The surface that the starting nanobody covered on its target, the DUF5626 domain-containing protein from Lactobacillus crispatus, was a patch of strands and loops mixing greasy, polar and acidic side chains. All structures and binding effects described here were predicted by computer, and none was measured in a laboratory.

Target: MKRTLILLTSAIMSVSSITLINEKSYPTEVIATTTWKKGMPKRLIGNWRHRPDTLEIRKNSVYVMPDNGAAVSKTKRIISRRIKRNQYQYKVFWREGGSYTGKITIKHTKKGMYAVFEGTSYKKMRN

Starting nanobody: QVQLQESGGGLVQSGGSLRLSCAASRNISSFWAMGWYRQAPGNQRELVASIFRSGLKLYVDSVKGRFTISRDIAENTVYLQMNSLNPEDTAVYYCKGEIAGRGGLVEYWGKGTQVTVSS

A model of the two together, with the target as the first chain:
Amino acid sequence: MKRTLILLTSAIMSVSSITLINEKSYPTEVIATTTWKKGMPKRLIGNWRHRPDTLEIRKNSVYVMPDNGAAVSKTKRIISRRIKRNQYQYKVFWREGGSYTGKITIKHTKKGMYAVFEGTSYKKMRN
Amino acid sequence: QVQLQESGGGLVQSGGSLRLSCAASRNISSFWAMGWYRQAPGNQRELVASIFRSGLKLYVDSVKGRFTISRDIAENTVYLQMNSLNPEDTAVYYCKGEIAGRGGLVEYWGKGTQVTVSS
């Protein structure tokens, strides 16, 4: 398990520009500002509403659905990373092939917590 | 009955452009989502772009910045403007429409239009 994860991350993260998180690479070069993780971040998980759409975020799916609709995700896998204090980047890979890279920004307001997805603000629904 | 008819496919040189049209037999504002899919020989049919009833648009990574999905409600037509085409875009392109029905979304598909990009 750890070896498999290391192989995936090290192959991608050998690029050079910045720096250093891996303690074991002292005195060797250390790289990478952010690390991709499996699945969606816990902070984003839930249902987010902008009528008539619901943005449904789960560990292994991101889905836009109508109010009274249901859908089956064909997601093969998701990876994500935090790129700013309140902003996440994620990549969805589908079983049919292809991928989508998106960004979600969290905003806190007096009316509640919102996720900004593709330029639209979705309000966090009650659990 | 819902019918979707694609047009605008053809042969184009690498770097060229094409505009696909998908005409619907019903008011396209009634669709939850409409989109373009493509299938190259030996591959599964894959998403290219979607436009939702709300106006939200999604593009897969391989076409972002090159393709634009749009719609004209008065013409009952969804478009796919394809720029900077390369041979890997060669496929049959299908229009899909989704309507909310009992028990979920009902899918409708066009017959497809061939796009061939030569180098």

Numbering runs sequentially along each chain, without an antibody scheme. At the outset, the binder's CDR1 lay against target P52, D53 and V64 to P66, while CDR2 reached target D53, V64, Y100, F117 and E118. The framework met target W94, E96 and the strand from S99 to T101. Each candidate made replacements in the best binder so far, the incumbent, and was compared with it.

## Candidate 1: W32F/S54N

Binder W32, in CDR1, lay against target P52, D53, V64, M65 and P66, while S54, in CDR2, hydrogen-bonded to target D53. The W32F/S54N variant's predicted grip was looser than before. Phenylalanine reached only target V64 to P66, asparagine lost the hydrogen bond, and the binder shifted. The smaller ring may have covered too little surface, a loss that a new salt bridge from binder R53 to target D53 apparently did not offset.

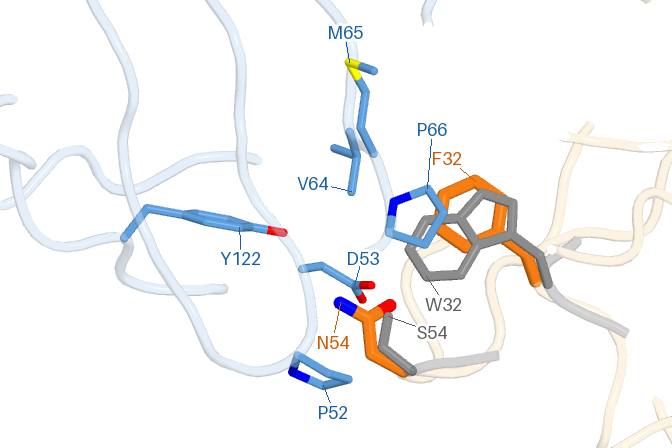
W32F/S54N near target P52, D53 and V64 to P66, with old side chains gray, new ones orange and target residues blue. These views use one predicted model apiece and draw its polar contacts as dashes; the text counts only contacts that most of the models share.

## Candidate 2: L56F/Y59W/G104K

In the binder's CDR2, L56 nestled against target V64, F117 and E118, and Y59 grazed target Y100. CDR3's G104 brushed target A70. The L56F/Y59W/G104K change seemed to hurt predicted binding badly. No reliable binding arrangement emerged. All three replacements added bulk, so crowding was plausible, though its source was unclear.

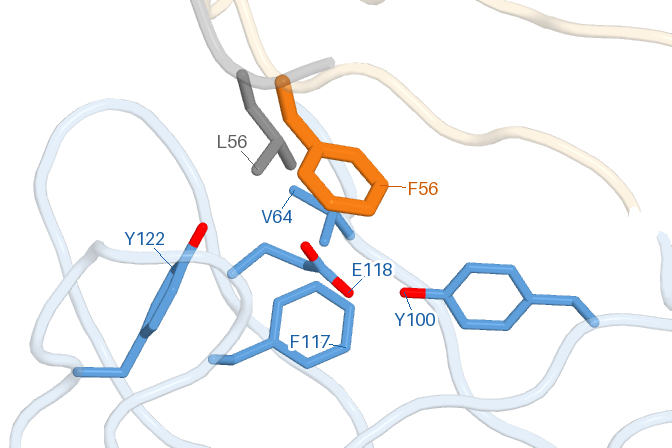
L56F beside target V64, F117 and E118.

## Candidate 3: L56R/L58E

Binder L56 and L58 both leaned on target F117 and E118, with L56 also meeting target V64 and L58 target Y100. Relative to the incumbent, L56R/L58E greatly weakened the predicted association. The model could not place this binder with confidence. Charged groups are costly to pull out of water and probably suited this largely hydrophobic patch poorly.

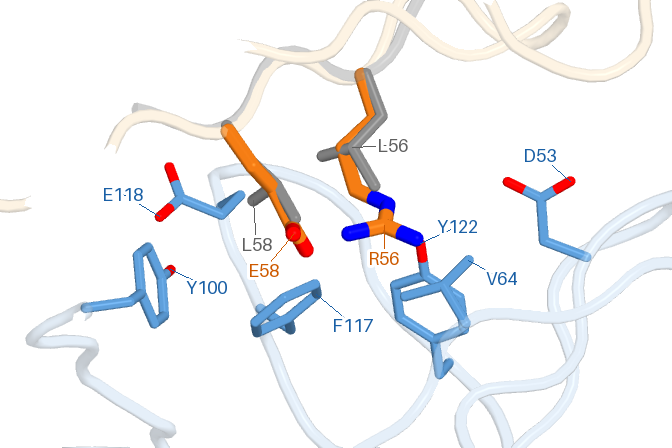
L56R/L58E laid onto the earlier design's pose, near target V64, Y100, F117 and E118.

## Candidate 4: L56I/G104A

Binder L56 spanned target V64, F117 and E118, while G104 skimmed target A70. The computed verdict on L56I/G104A was essentially unchanged binding, and the incumbent stayed. Isoleucine retained only target E118, alanine grazed target G69 and A70, and binder S54 lost its hydrogen bond. The contacts did not explain why these losses cost so little.

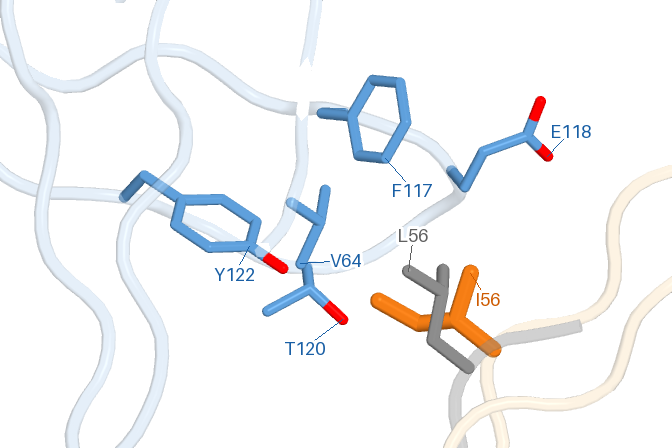
L56I near target V64, F117 and E118.

## Candidate 5: W32M/F52D

Binder W32 covered target P52, D53 and V64 to P66, and CDR2's F52 also rested on target V64. W32M/F52D left the binder's predicted hold much looser. No dependable pose was found. Removing both rings around target V64, and putting a charge in place of one, probably dismantled a hydrophobic cluster.

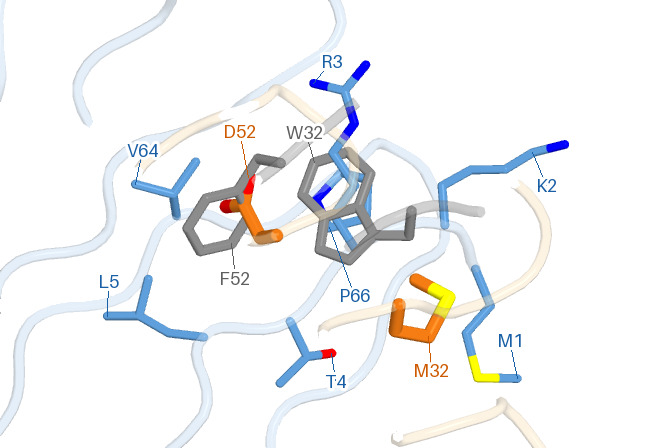
W32M/F52D with target V64, P66 and the stretch from M1 to L5.

## Candidate 6: L58I/Y59L

Binder L58 sat against target Y100, F117 and E118, while Y59 only skimmed target Y100. For L58I/Y59L, predicted binding was higher, and this candidate became the incumbent. Both new residues kept the same partners, so the contacts offered no clear explanation. Isoleucine, whose branching favors an extended backbone, may have steadied this stretch of CDR2.

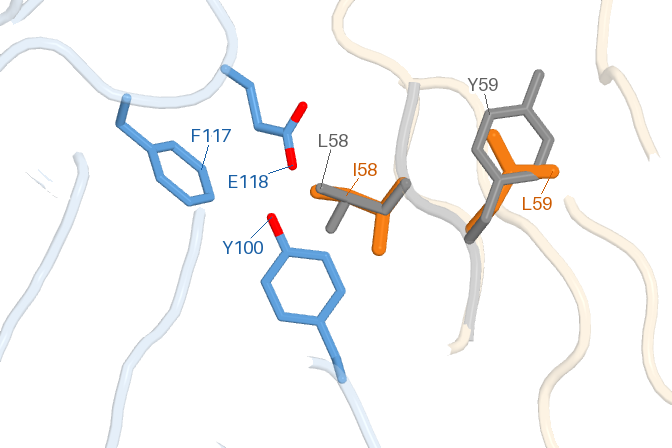
L58I/Y59L beside target Y100, F117 and E118.

## Candidate 7: A33M/A100D

Neither binder A33, in CDR1, nor A100, in CDR3, had a lasting target contact. The A33M/A100D variant's modelled grip was tighter than before, and both replacements were carried forward. Methionine still had no steady partner, but aspartate now rested against target N68. A polar side chain plausibly suited that polar loop, although an indirect contribution from methionine remained possible.

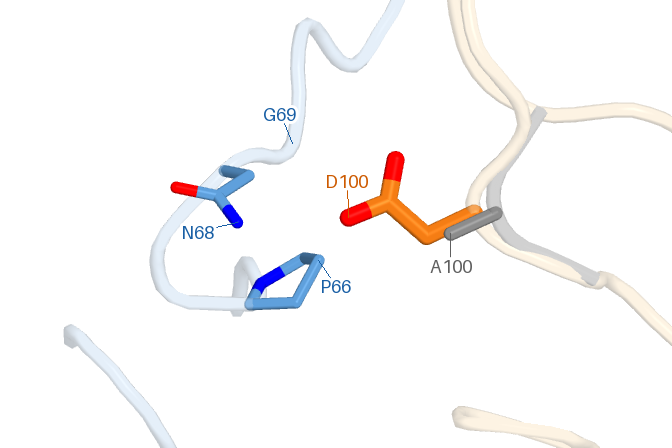
A100D near target P66, N68 and G69.

## Candidate 8: F52L/S54T

Binder F52 rested on target V64, and S54 hydrogen-bonded to target D53. The F52L/S54T change seemed to do little to predicted binding, so it was not kept. Leucine still met target V64, but threonine lost the hydrogen bond. The binder shifted, moving its L56 off target V64 and onto Y122, while binder R53 formed a salt bridge with target D53. Gains and losses may have cancelled.

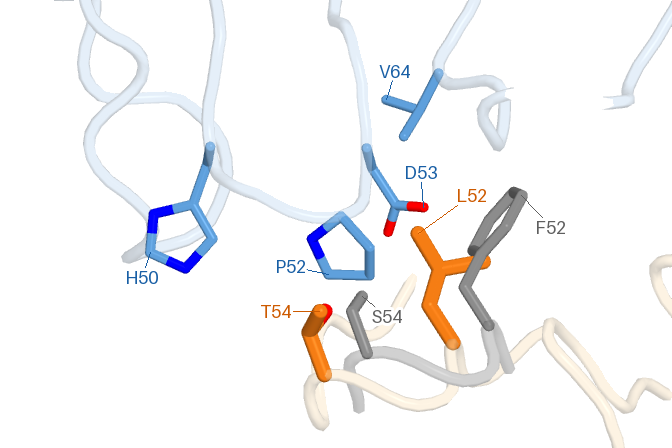
F52L/S54T near target H50, P52, D53 and V64.

## Candidate 9: I58F/L59M

Binder I58 pressed on target Y100, F117 and E118, and L59 grazed target Y100. Relative to the incumbent, I58F/L59M sharply weakened the modelled association. Phenylalanine gained target W94 and lost E118, methionine still grazed target Y100, and the pose moved. The ring may have been too large to join these aromatic residues without displacing the binder.

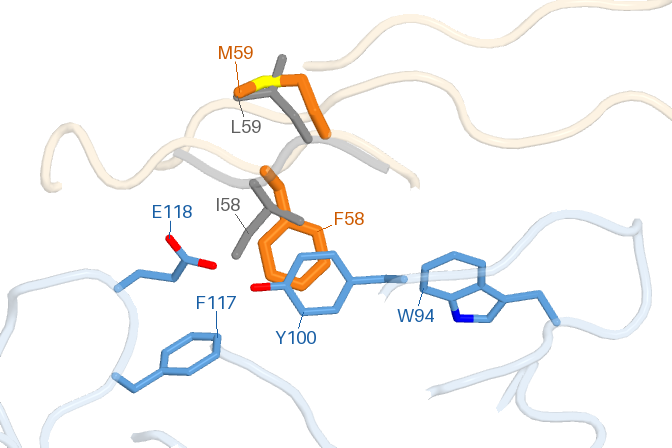
I58F/L59M beside target W94, Y100, F117 and E118.

## Candidate 10: S54W/D100Y

Binder S54 hydrogen-bonded to target D53, and D100 lay against target N68. The computed verdict on S54W/D100Y was greatly reduced binding. The complex had no trustworthy arrangement. Two small polar residues had become large aromatics, and either could have crowded its site.

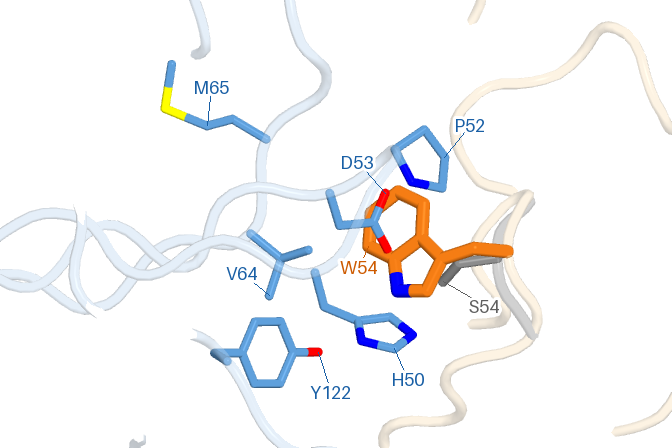
S54W laid onto the earlier design's pose, near target H50, P52 and D53.

## Candidate 11: R53T/G101R/V106E

Binder R53, in CDR2, and G101 and V106, in CDR3, had no consistent target partners. R53T/G101R/V106E left the predicted hold tighter, making this the incumbent. Of the new residues, only arginine reached the target, grazing N68. However, binder W32 gained a hydrogen bond to target D53, and binder D100 gained bonds to the backbone of target D67 and N68. The benefit was probably indirect, perhaps because replacing a flexible glycine helped settle CDR3.

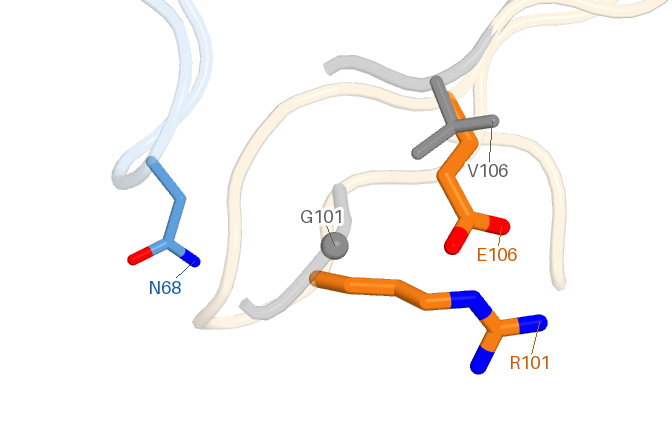
G101R/V106E near target N68, with the old binder laid onto the new pose.

## Candidate 12: W32M/F52Y/R102S

Binder W32 hydrogen-bonded to target D53 and covered V64 to P66. Binder F52 met target V64, and CDR3's R102 brushed target N68. For W32M/F52Y/R102S, predicted binding was far lower. The pose changed, with methionine on target P66, N68 and G69, tyrosine on target V64 and P66, and serine without a steady partner. Binder D100 lost its bonds to the target backbone. Methionine probably could not replace tryptophan's broad ring and hydrogen-bond donor.

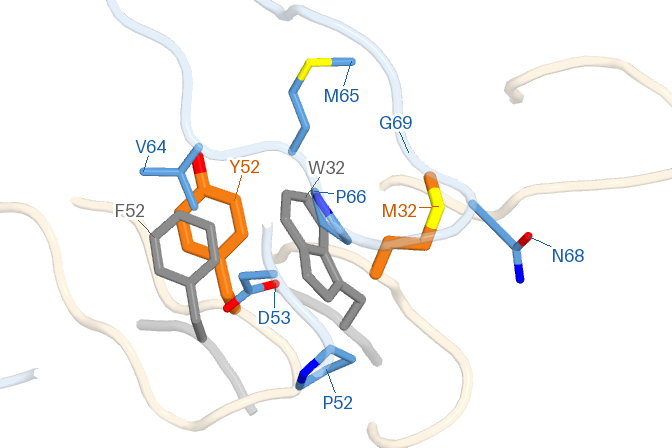
W32M/F52Y near target D53, V64 to P66, N68 and G69.

## Candidate 13: S54D/K57R

In CDR2, binder S54 hydrogen-bonded to target D53, and K57 skimmed target E118. The S54D/K57R variant's predicted grip was much looser than before. No convincing pose emerged. Repulsion between the new aspartate and target D53 was the likelier cause, since arginine preserved lysine's charge.

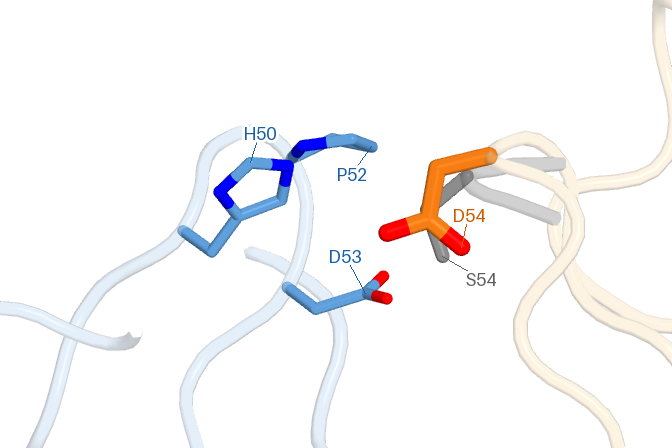
S54D laid onto the earlier design's pose, near target H50, P52 and D53.

## Candidate 14: S54N/L59Y

Binder S54 bonded to target D53, and L59, which this candidate returned to tyrosine, grazed target Y100. The S54N/L59Y change seemed to hurt modelled binding severely. Both contacts survived, but the binder shifted and its F52 left target V64. Asparagine may have needed more room than serine, though the restored tyrosine could also have contributed.

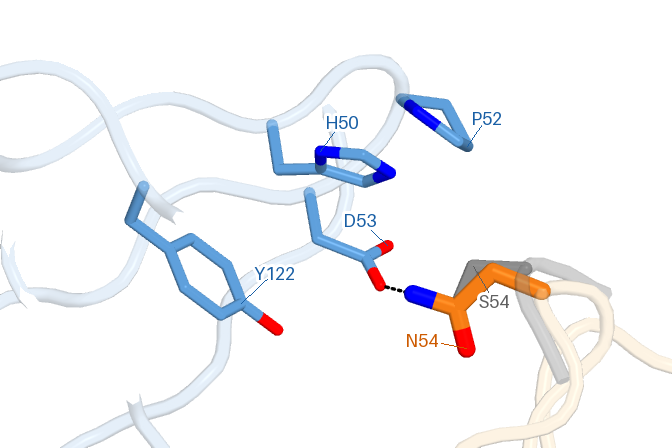
S54N beside target H50, P52, D53 and Y122.

## Candidate 15: K57V/G104L

Binder K57 lightly touched target E118, and G104 brushed target N68. Relative to the incumbent, K57V/G104L greatly weakened the predicted association. Valine still grazed target E118, and leucine had no steady partner. Binder W32 lost its bond to target D53, and binder D100 lost target P66 and the D67 backbone bond. A bulky residue at binder position 104 may have reshaped CDR3.

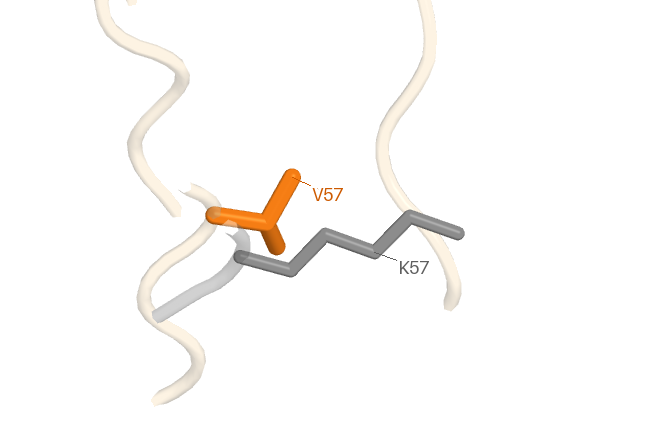
K57V, with no target residue close enough to be drawn.

## Candidate 16: F52L/D100A/R101I

Binder F52 met target V64, and R101 grazed target N68. Binder D100 lay on target P66 and N68, hydrogen-bonding to N68 and the D67 backbone despite D67's like charge. The computed verdict on F52L/D100A/R101I was reduced binding. Leucine kept target V64, alanine and isoleucine merely brushed target N68, and binder W32 lost its hydrogen bond. As F52L had been tolerated in candidate 8, the CDR3 replacements were the likelier cause, since alanine's side chain cannot form hydrogen bonds.

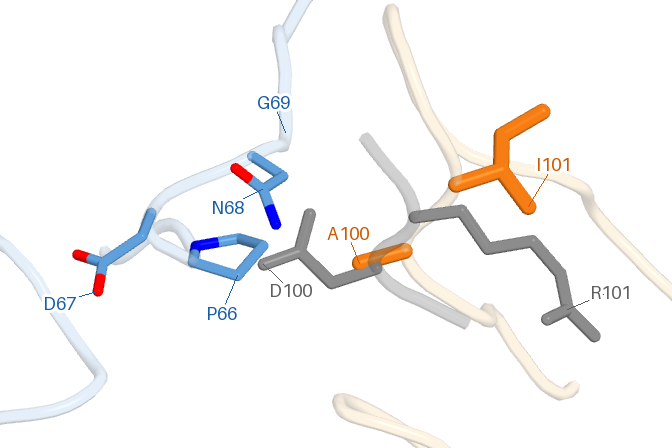
D100A/R101I beside target P66, D67, N68 and G69.

## Candidate 17: L56F/D100H

Binder L56 touched target V64, F117 and E118, while D100 engaged the target loop from P66 to N68. L56F/D100H left the modelled hold far looser. Phenylalanine lost target V64, and histidine kept only the bond to the target's D67 backbone and contact with N68. The binder shifted, its I58 leaving target F117 and its D61 gaining a salt bridge to target K91. Either ring may have fitted poorly.

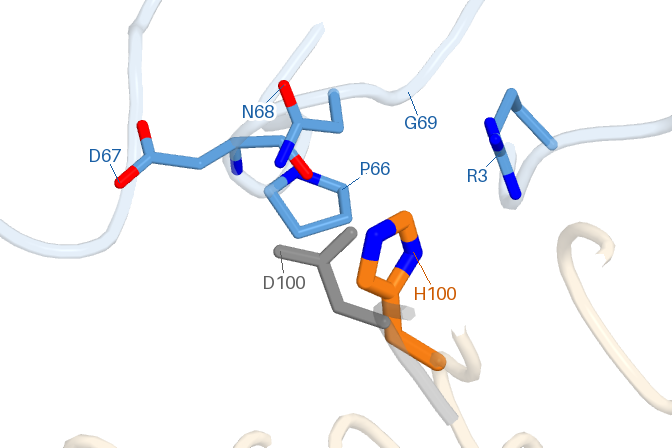
D100H near target P66, D67, N68 and G69.

## Candidate 18: F52Y/L56Y

Binder F52 and L56 shared target V64, with L56 extending to target F117 and E118. For F52Y/L56Y, predicted binding was much lower. No reliable placement was found. The extra bulk and two hydroxyl groups probably suited the greasy surface around target V64 poorly.

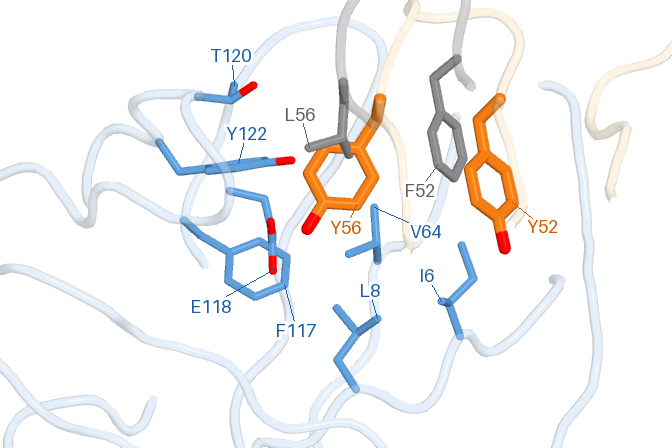
F52Y/L56Y near target V64, F117, E118 and Y122.

## What the predictions favored

The best design was candidate 11, carrying A33M/R53T/L58I/Y59L/A100D/G101R/V106E. Its interface was modelled with confidence, and its predicted binding was far better than the starting nanobody's.

Final nanobody: QVQLQESGGGLVQSGGSLRLSCAASRNISSFWMMGWYRQAPGNQRELVASIFTSGLKILVDSVKGRFTISRDIAENTVYLQMNSLNPEDTAVYYCKGEIDRRGGLEEYWGKGTQVTVSS

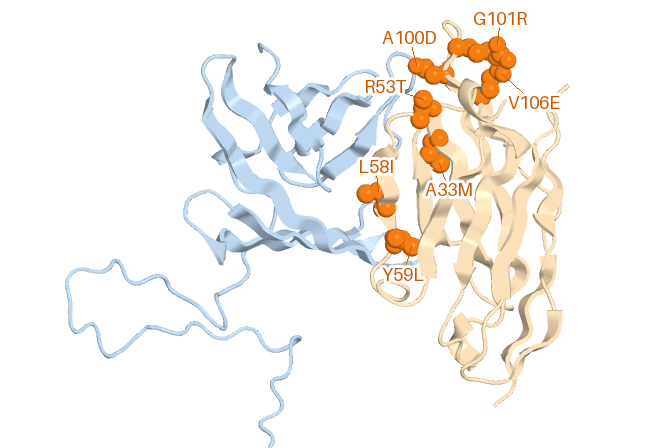
The whole final complex, with the target pale blue, the binder pale orange and side chains that differ from the start as orange spheres.

Every candidate combined replacements, so preferences at single positions remained inferences. The predictions favored tryptophan at binder position 32, covering target V64 to P66 and bonding to D53. Across target V64, F117 and Y100, they favored hydrophobic binder residues: phenylalanine or perhaps leucine at 52, leucine or isoleucine at 56, and isoleucine at 58, alongside leucine at 59. Binder position 54 suited small serine or threonine, and position 100 suited an aspartate bonding to the target's D67 and N68 backbone.

The final interface also included binder contacts that were never varied: D61 and K64 along target S99 to T101, V60 on target W94, Q44 on target E96, and L105 on target P66 and G69.

The predictions argued against charges on the hydrophobic patch, an acid at binder position 54 facing target D53, aromatic rings at binder positions 56, 58 or 100, tyrosine at 52, and large side chains at 54 or 104.